# Reading the interface between a minibinder and an AraC domain protein

Our starting design is a 94-residue minibinder that lays its first helix, its first strand and the following loop against the target, a helix-turn-helix, AraC domain-containing protein from Chryseobacterium. All structures and outcomes here are computed predictions, not laboratory measurements.

Target sequence: MALTRSGHIYPESGLANNELKVQEKIVIHQQDFEDYFHNHKPYLISTLKIEDLAITFNTNRQYLSKFISEVYKVNFNQYINSWRINEVNQLTSLKDNQDRSIEELSQMAGFGSVRSYWRAKKHIS

Starting binder: PPSENLLLNAPMRFDRQHPGVEIAVLDEGEPPDPDKPVIYLSVLPVEDGDPRRARAIVYAPPDSIEAARAFADYLVRKMAEAGVPLDIEVRVIQ

A model of the two together, with the target as the first chain:
């Protein structure tokens, strides 16, 4: 077992100074992660990959996948889709969207198809 | 296919008009969940992928048969407005 330092995960991005691999530790805090989603809405991009978020949080795919599974008890795709479902619900509540189809609303929320919306909705219910 | 999307758009509009009814969509070949009080729509493939025809099954929990038939009738009406004959049945979830 490696030495444990409470709350610290070392990034392996390779973008830091080449001589300073020892000291940089990055911990993702749940509230900061959720604030990013509220403010930037990355889930609206239908082709969003976990690697894109790992870059954003200066971490790696393995750490981010583990963070999501441990904190939220879901995988990456399920986490993203929960935000997309919430977005559809918010869009549906707007008066200007009363006549839009679920096909249109799901696309606006970042789903790649209306079938992917229905698949995601079943898992949340 | 355009006929499939007409069917897949229907549950949200129907649910707005019929509070207390929940409808979900199954993937092809996916069975309905007998433990949920949910009406399921399954859109089936048609022979040769003819975009002018549609097939579906509505799966009803035993306590929701009348709501499921109302939804099936709604689907037939909406598809008729689009000029798409719909072959549909209602099955009770056992």
């Amino acid at each position: 077992m490696a030495l444990t330092r409470s709350g610290h995960i070392y990034p392996e991005s390779g973008l830091a100074n080449n001589e300073l691999k020892v000291q940089e530790k990055i911990v993702i805090h749940q509230q900061d992660f959720e604030d990013y989603f509220h403010n930037h809405k990355p889930y609206l991009i239908s082709t969003l990959k976990i690697e894109d978020l790992a870059i954003t949080f200066n971490t790696n795919r393995q750490y981010l996948s583990k963070f999501i599974s441990e904190v939220y008890k879901v995988n990456f795709n399920q986490y993203i889709n929960s935000w997309r479902i919430n977005e559809v619900n918010q869009l549906t509540s707007l008066k200007d969207n009363q006549d839009r189809s679920i096909e249109e609303l799901s696309q606006m929320a970042g789903f790649g198809s209306v079938r992917s919306y229905w698949r995601a909705k079943k898992h949340i219910s | 296919p355009p006929s499939e999307n007409l069917l897949l758009n229907a549950p949200m509009r129907f649910d707005r008009q019929h509070p207390g009814v929940e409808i979900a969509v199954l993937d092809e070949g996916e069975p309905p969940d007998p433990d949920k009080p949910v009406i399921y729509l399954s859109v089936l493939p048609v022979e040769d992928g003819d975009p002018r025809r549609a097939r579906a099954i509505v799966y009803a929990p035993p306590d929701s048969i009348e709501a499921a038939r109302a939804f099936a009738d709604y689907l037939v009406r909406k598809m008729a407005e689009a000029g798409v004959p719909l072959d549909i049945e209602v099955r009770v979830i056992q």

On the binder's helix, Leu8, Pro11 and Met12 meet a hydrophobic patch made of the target's Ile102, Leu105, Val114 and Trp118. Binder Val25 reaches Trp118 from the strand, while the binder's Glu4, Asp27 and Glu30 form salt bridges among target Arg115, Arg119 and Lys122. We compare each mutant with the baseline, the best design so far.

## 1. Asn5Arg + Val25Leu + Glu30Trp

Binder Asn5 hydrogen-bonds to target Glu103, Val25 contacts target Trp118 and Lys122, and Glu30 pairs with that lysine. What happens when all three grow?

The mutant is predicted to impair binding severely, and no reliable bound arrangement emerges. Crowding or a lost salt bridge could contribute, but we cannot separate the mutations.

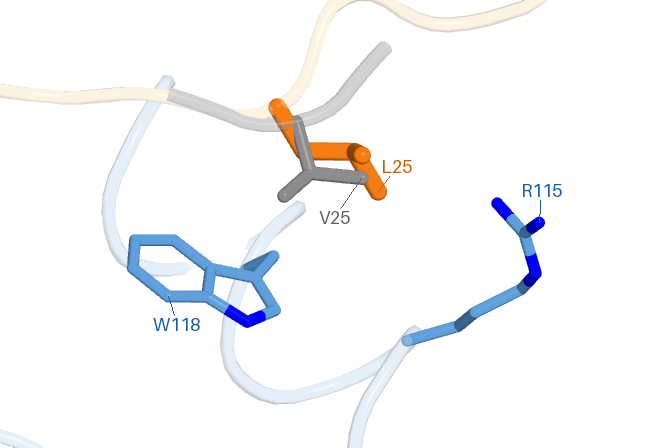
Binder Val25Leu is shown with the old side chain gray, the new one orange, and target Arg115 and Trp118 blue. Here and below, any dashes link polar atoms that lie close in one sampled model; the text goes by what most predictions agree on, which may be fewer bonds.

## 2. Pro1Met + Asn9Asp

Binder Pro1 has no lasting target contact, while Asn9 rests on target Ser101 and Ile102 and hydrogen-bonds to Glu103. How does a negative charge fare there?

This pair is predicted to improve binding greatly and becomes the baseline. Asp9 now bonds to the backbone of target Ile102, and binder Arg13 gains bonds to the target backbone at Gln98 and Arg100. Aspartate plausibly suits the exposed amides where a target helix begins. Met1 stays clear of the target, though its contribution is not isolated.

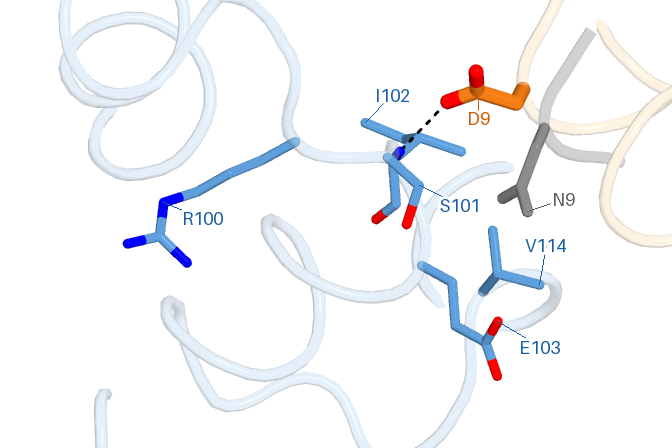
Binder Asn9Asp is shown beside target Ser101, Ile102 and Glu103.

## 3. Asn5Ser + Arg16Tyr

Binder Asn5 hydrogen-bonds to target Glu103, and Arg16 to the backbone of target Gln98. Can other polar side chains do these jobs?

The prediction is sharply impaired binding, with no dependable placement of the binder. Serine and tyrosine may miss the old partners, but we have no contacts to check.

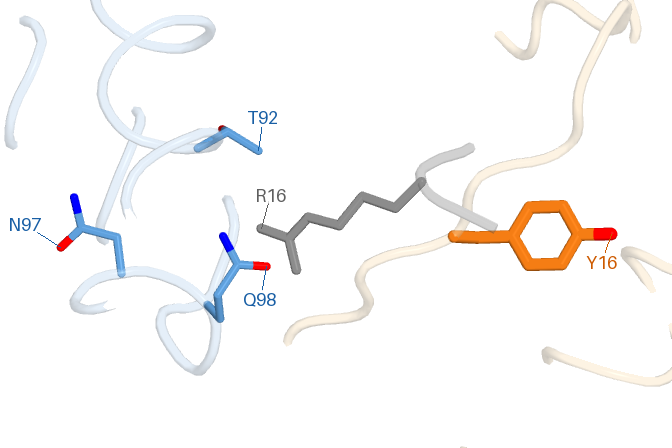
Binder Arg16Tyr is overlaid on the baseline's pose near target Thr92, Asn97 and Gln98.

## 4. Met12Trp + Asp15Glu + Ala24Glu

Binder Met12 lies against target Ile102 and Leu105, Asp15 has no stable partner, and Ala24 touches target Lys122. Is there room for larger residues?

There is: the mutant is predicted to improve binding, and all three mutations carry forward. Trp12 keeps the old contacts and adds target Thr92, Tyr117 and Trp118. Glu15 forms a salt bridge with target Lys121, while Glu24 stays against Lys122. Fuller packing and a longer reach to the lysine may both help.

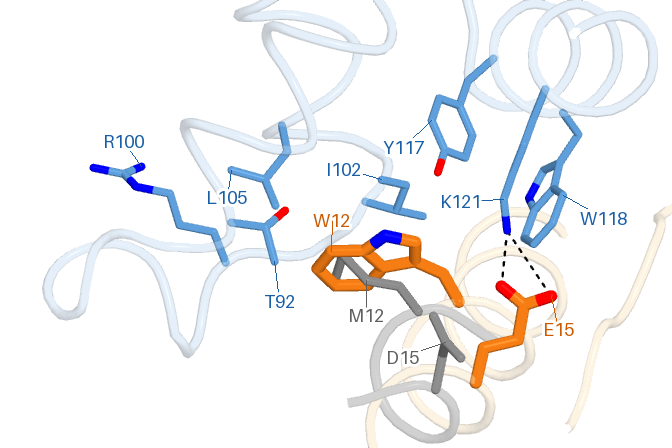
Binder Met12Trp and Asp15Glu appear among target Thr92, Ile102, Leu105, Tyr117, Trp118 and Lys121.

## 5. Pro11Ala

Pro11 sits in the binder's first helix, against target Trp118. What follows from removing its ring?

Alanine is predicted to improve binding and joins the baseline. It still touches Trp118, which binder Ile23 now meets too, and binder Trp12 gains a hydrogen bond to target Tyr117. Proline lacks the backbone NH that a helix uses, so alanine probably lets the helix settle more regularly.

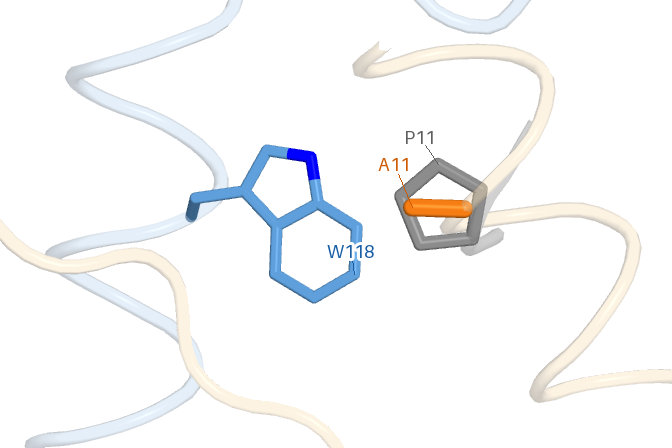
Binder Pro11Ala is drawn next to target Trp118.

## 6. Val25Ile

Binder Val25 leans on target Trp118 and makes a backbone hydrogen bond with target Lys122. Does an extra carbon matter?

Predicted binding is about the same, so valine stays. Ile25 keeps the Trp118 contact without the Lys122 bond, suggesting that a similar branched hydrophobe is adequate.

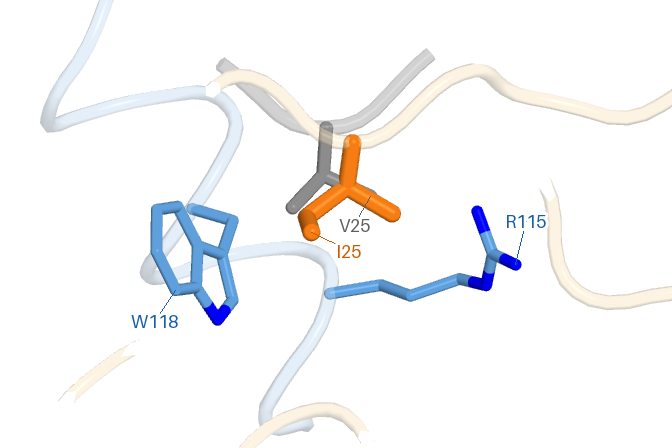
Binder Val25Ile is shown with target Arg115 and Trp118.

## 7. Ala11Glu + Val25Ala

Binder Ala11 and Val25 both touch target Trp118. What if one gains a charge while the other shrinks?

Together they are predicted to impair binding badly, and the complex has no trustworthy pose. A carboxylate beside the indole and thinner hydrophobic cover are both possible causes.

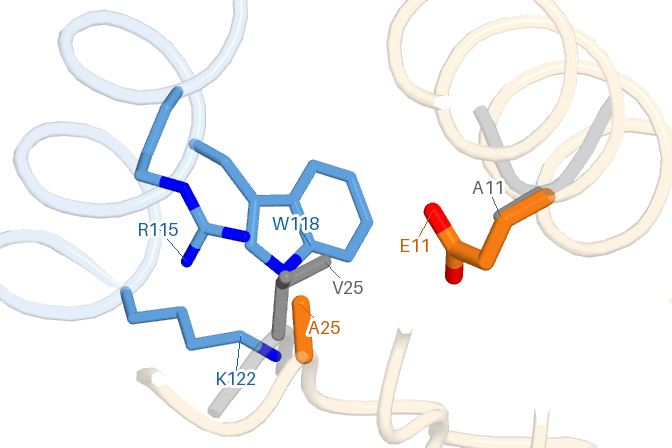
Binder Ala11Glu and Val25Ala appear with target Arg115, Trp118 and Lys122.

## 8. Glu15Asp + Glu22Ile + Asp27Ser

Binder Glu15 pairs with target Lys121, Glu22 hydrogen-bonds to target Ser125, and Asp27 bridges target Arg115 and Arg119. How much rides on these acids?

Little changes in predicted binding, and the baseline stands. Asp15 keeps its salt bridge, Ile22 loses steady contact, and Ser27 only grazes the arginines. The lost interactions may be worth little because water competes for them.

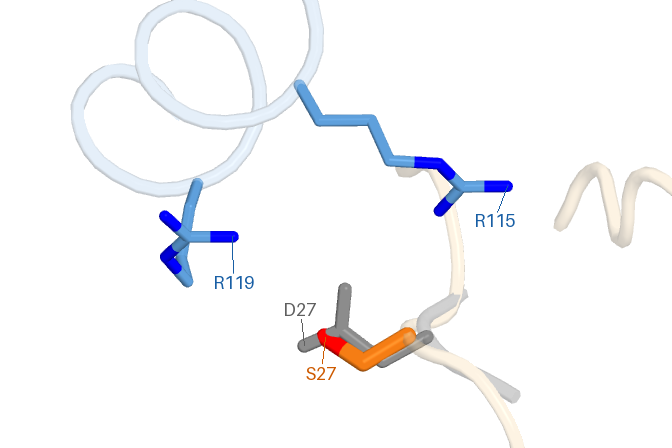
Binder Asp27Ser is drawn near target Arg115 and Arg119.

## 9. Ile23Trp

Binder Ile23 rests against target Trp118. How does a second tryptophan compare?

It is predicted to impair binding. Trp23 hardly reaches Trp118, and although binder Glu15 now touches that ring, binder Ala11 leaves it. The bridge from binder Asp27 to target Arg115 also goes. The bulk seems to shift its neighbours without adding useful packing.

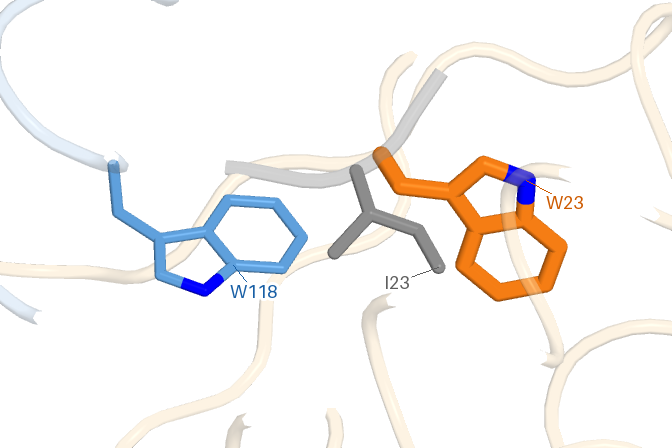
Binder Ile23Trp is shown beside target Trp118.

## 10. Trp12Leu + Leu26Glu

Binder Trp12 spans target Thr92, Ile102, Leu105, Tyr117 and Trp118, while Leu26 makes a backbone hydrogen bond with target Arg115. Can leucine and glutamate stand in?

Binding is predicted to be heavily impaired. Glu26 retains the backbone bond, but Leu12 loses Thr92, Leu105 and the hydrogen bond to Tyr117. An underfilled pocket is a likely reason, though the new charge may contribute.

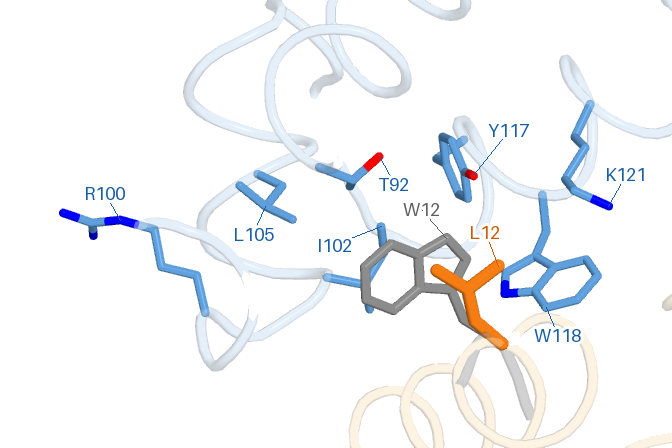
Binder Trp12Leu appears among target Thr92, Ile102, Leu105, Tyr117 and Trp118.

## 11. Arg13Lys + Leu26Ala

Binder Arg13 hydrogen-bonds to the backbone of target Arg100, and Leu26 has its backbone bond with target Arg115. What does trimming both do?

It leaves predicted binding essentially level, and neither mutation is kept. Lys13 merely brushes target Arg100 and Ser101, so the arginine's bond appears dispensable. Ala26 preserves the Arg115 bond, as a backbone interaction allows.

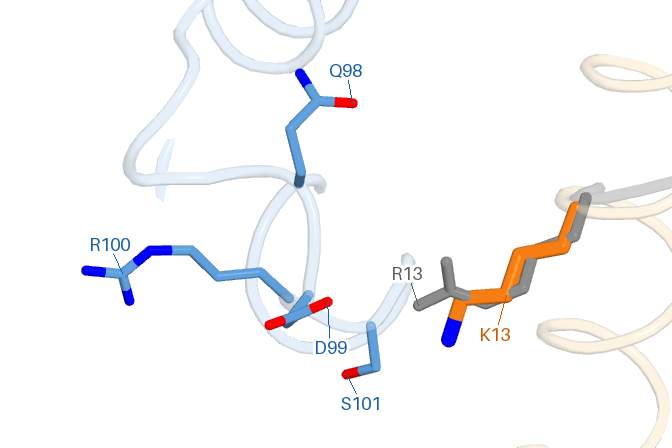
Binder Arg13Lys is drawn by target Gln98, Asp99, Arg100 and Ser101.

## 12. Leu8Asp + Glu15Met

Binder Leu8 covers target Val114 and Trp118, and Glu15 pairs with target Lys121. Can the hydrophobic and acidic roles trade places?

The exchange is predicted to impair binding greatly. Asp8 gains a salt bridge to target Arg115 but leaves Trp118, as does binder Ile23. Met15 touches Trp118 and Lys121 without the charge pairing. The new contacts apparently cannot repay what is lost.

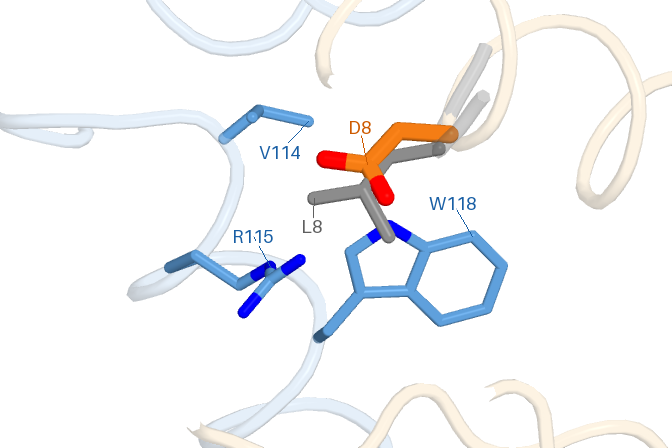
Binder Leu8Asp is shown with target Val114, Arg115 and Trp118.

## 13. Val43Pro

Val43, in the binder's second strand, only skims target Arg115. What does proline do here?

The prediction hardly moves, and we keep valine. Pro43 is just as marginal a contact. Proline often disturbs strands, but any such effect seems not to reach this interface.

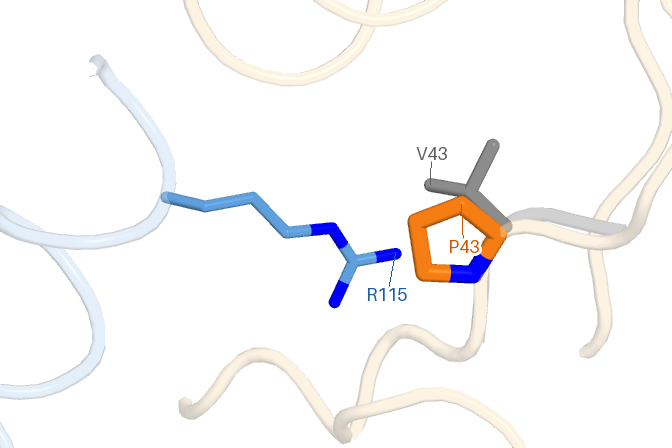
Binder Val43Pro is drawn near target Arg115.

## 14. Trp12Ile + Val25Asp

Binder Trp12 fills the pocket by target Tyr117, and Val25 lies on target Trp118, close to basic residues. How do a smaller hydrophobe and an added acid fare?

They are predicted to impair binding severely. Asp25 forms salt bridges with target Arg115 and Arg119, but Ile12 gives up target Thr92, Leu105 and the Tyr117 hydrogen bond, and other charge pairs shift or break. Again, new salt bridges appear to be poor compensation for hydrophobic fit.

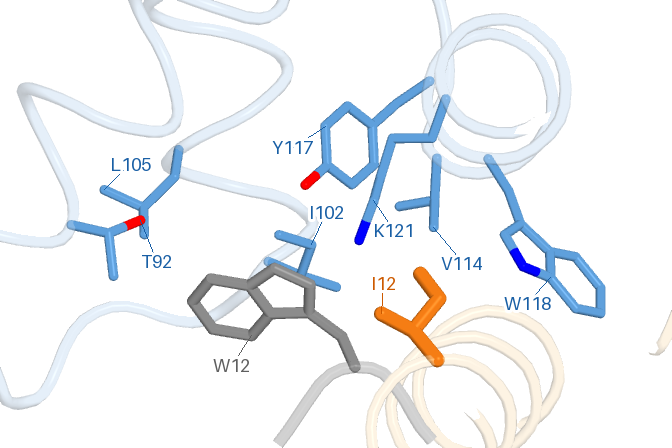
Binder Trp12Ile appears with target Thr92, Ile102, Leu105, Tyr117 and Trp118.

## 15. Trp12Met + Glu15Asp + Arg52Asn

Binder Trp12 occupies its pocket, Glu15 pairs with target Lys121, and Arg52 has no regular target contact. What happens when positions 12 and 15 revert to their starting residues?

A large impairment of binding is predicted. Asp15 holds the salt bridge and Asn52 remains unengaged, while Met12 touches only target Ile102 and Tyr117. Since Glu15Asp is tolerated in mutant 8, losing tryptophan is the likeliest cause.

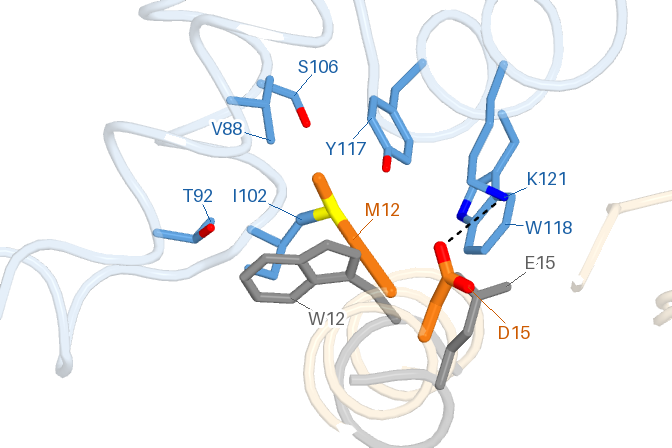
Binder Trp12Met and Glu15Asp are shown among target Thr92, Ile102, Tyr117, Trp118 and Lys121.

## 16. Glu4Asp

Binder Glu4 lies along target Arg115 and forms a salt bridge with it. Does the acid's length count?

Predicted binding is nearly unchanged, so the baseline remains. Asp4 has no persistent contact, and binder Asp27 also loses its bridge to Arg115. These pairings presumably contribute little.

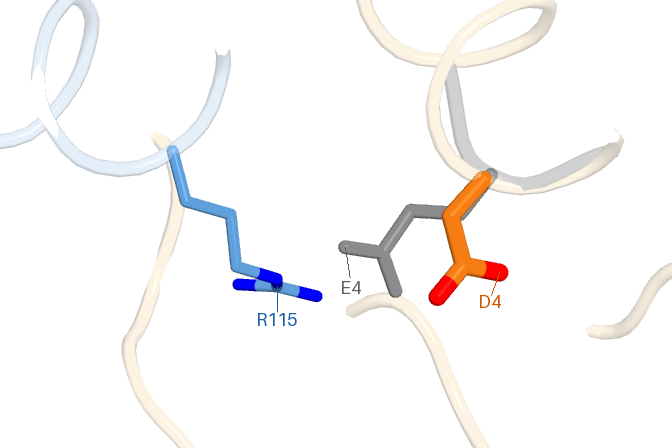
Binder Glu4Asp is drawn beside target Arg115.

## 17. Leu8Phe + Asp9Trp

Binder Leu8 contacts target Val114 and Trp118, while Asp9 sits on target Ser101 and bonds to the Ile102 backbone. What do aromatic rings bring?

This mutant is predicted to impair binding sharply. Both rings keep the old packing partners, and Phe8 adds target Arg115. However, Trp9 lacks the backbone bond, and binder Arg13 loses its bond to target Arg100. The disrupted polar fit may be responsible, though crowding by Phe8 is also possible.

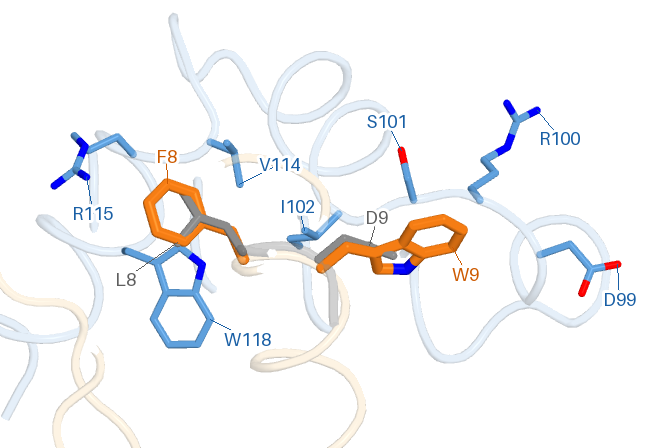
Binder Leu8Phe and Asp9Trp appear with target Ser101, Ile102, Val114, Arg115 and Trp118.

## 18. Asn5Tyr

Binder Asn5 touches target Glu103 and hydrogen-bonds to it. How does tyrosine compare?

Binding is predicted to stay much as it is, and asparagine is retained. Tyr5 drops the hydrogen bond but lies against target Glu103 and Val114, perhaps an even trade.

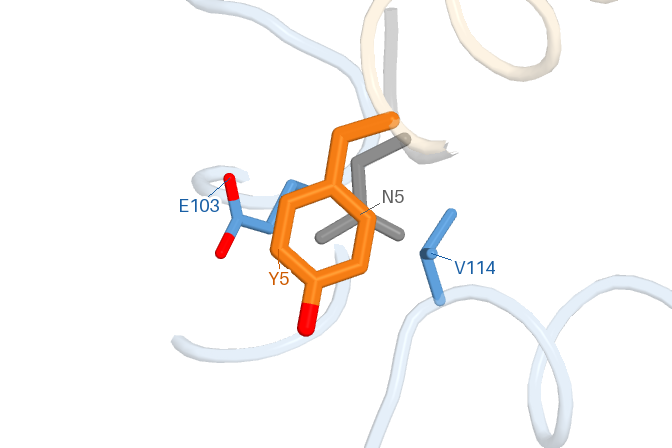
Binder Asn5Tyr is shown near target Glu103 and Val114.

## What does this target want from a binder?

The best design is mutant 5, which carries Pro1Met + Asn9Asp + Pro11Ala + Met12Trp + Asp15Glu + Ala24Glu. This set is predicted to improve binding greatly over the start, with a confidently modelled interface.

Final binder: MPSENLLLDAAWRFERQHPGVEIEVLDEGEPPDPDKPVIYLSVLPVEDGDPRRARAIVYAPPDSIEAARAFADYLVRKMAEAGVPLDIEVRVIQ

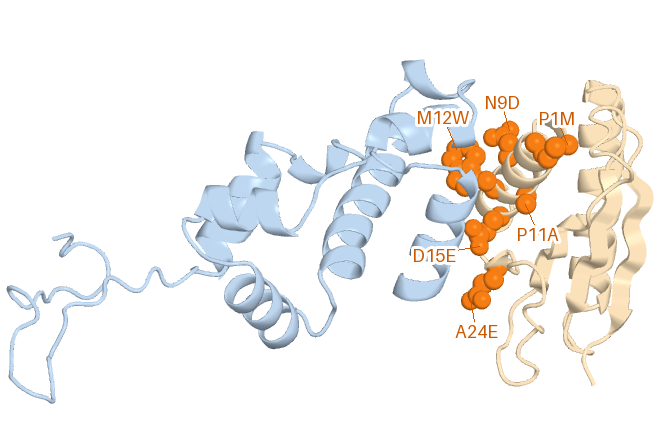
The whole final complex shows the target in pale blue and the binder in pale orange, with side chains changed from the start as orange spheres.

The predictions favor a closely fitted hydrophobic centre. Binder position 12 does best with tryptophan, which reaches from target Thr92 and Leu105 to Trp118 and hydrogen-bonds to Tyr117. Every mutant that replaces it fares far worse, although each carries other mutations. Around target Trp118, the favored binder residues are modest and nonpolar: Leu8, Ala11, Ile23, and valine or isoleucine at 25.

Beside this centre, the predictions favor aspartate at binder position 9, facing the target's Ile102 backbone, and an acid at 15, facing target Lys121. Binder positions 4, 13, 22, 27 and 43 tolerate the replacements tried, as do 5 with tyrosine and 26 with alanine.

They disfavor proline at binder position 11 and tryptophan at 23. On the less direct evidence of combined mutations, they also disfavor acids at 8, 11 or 25, a bulky ring at 9, and giving up central packing for extra salt bridges.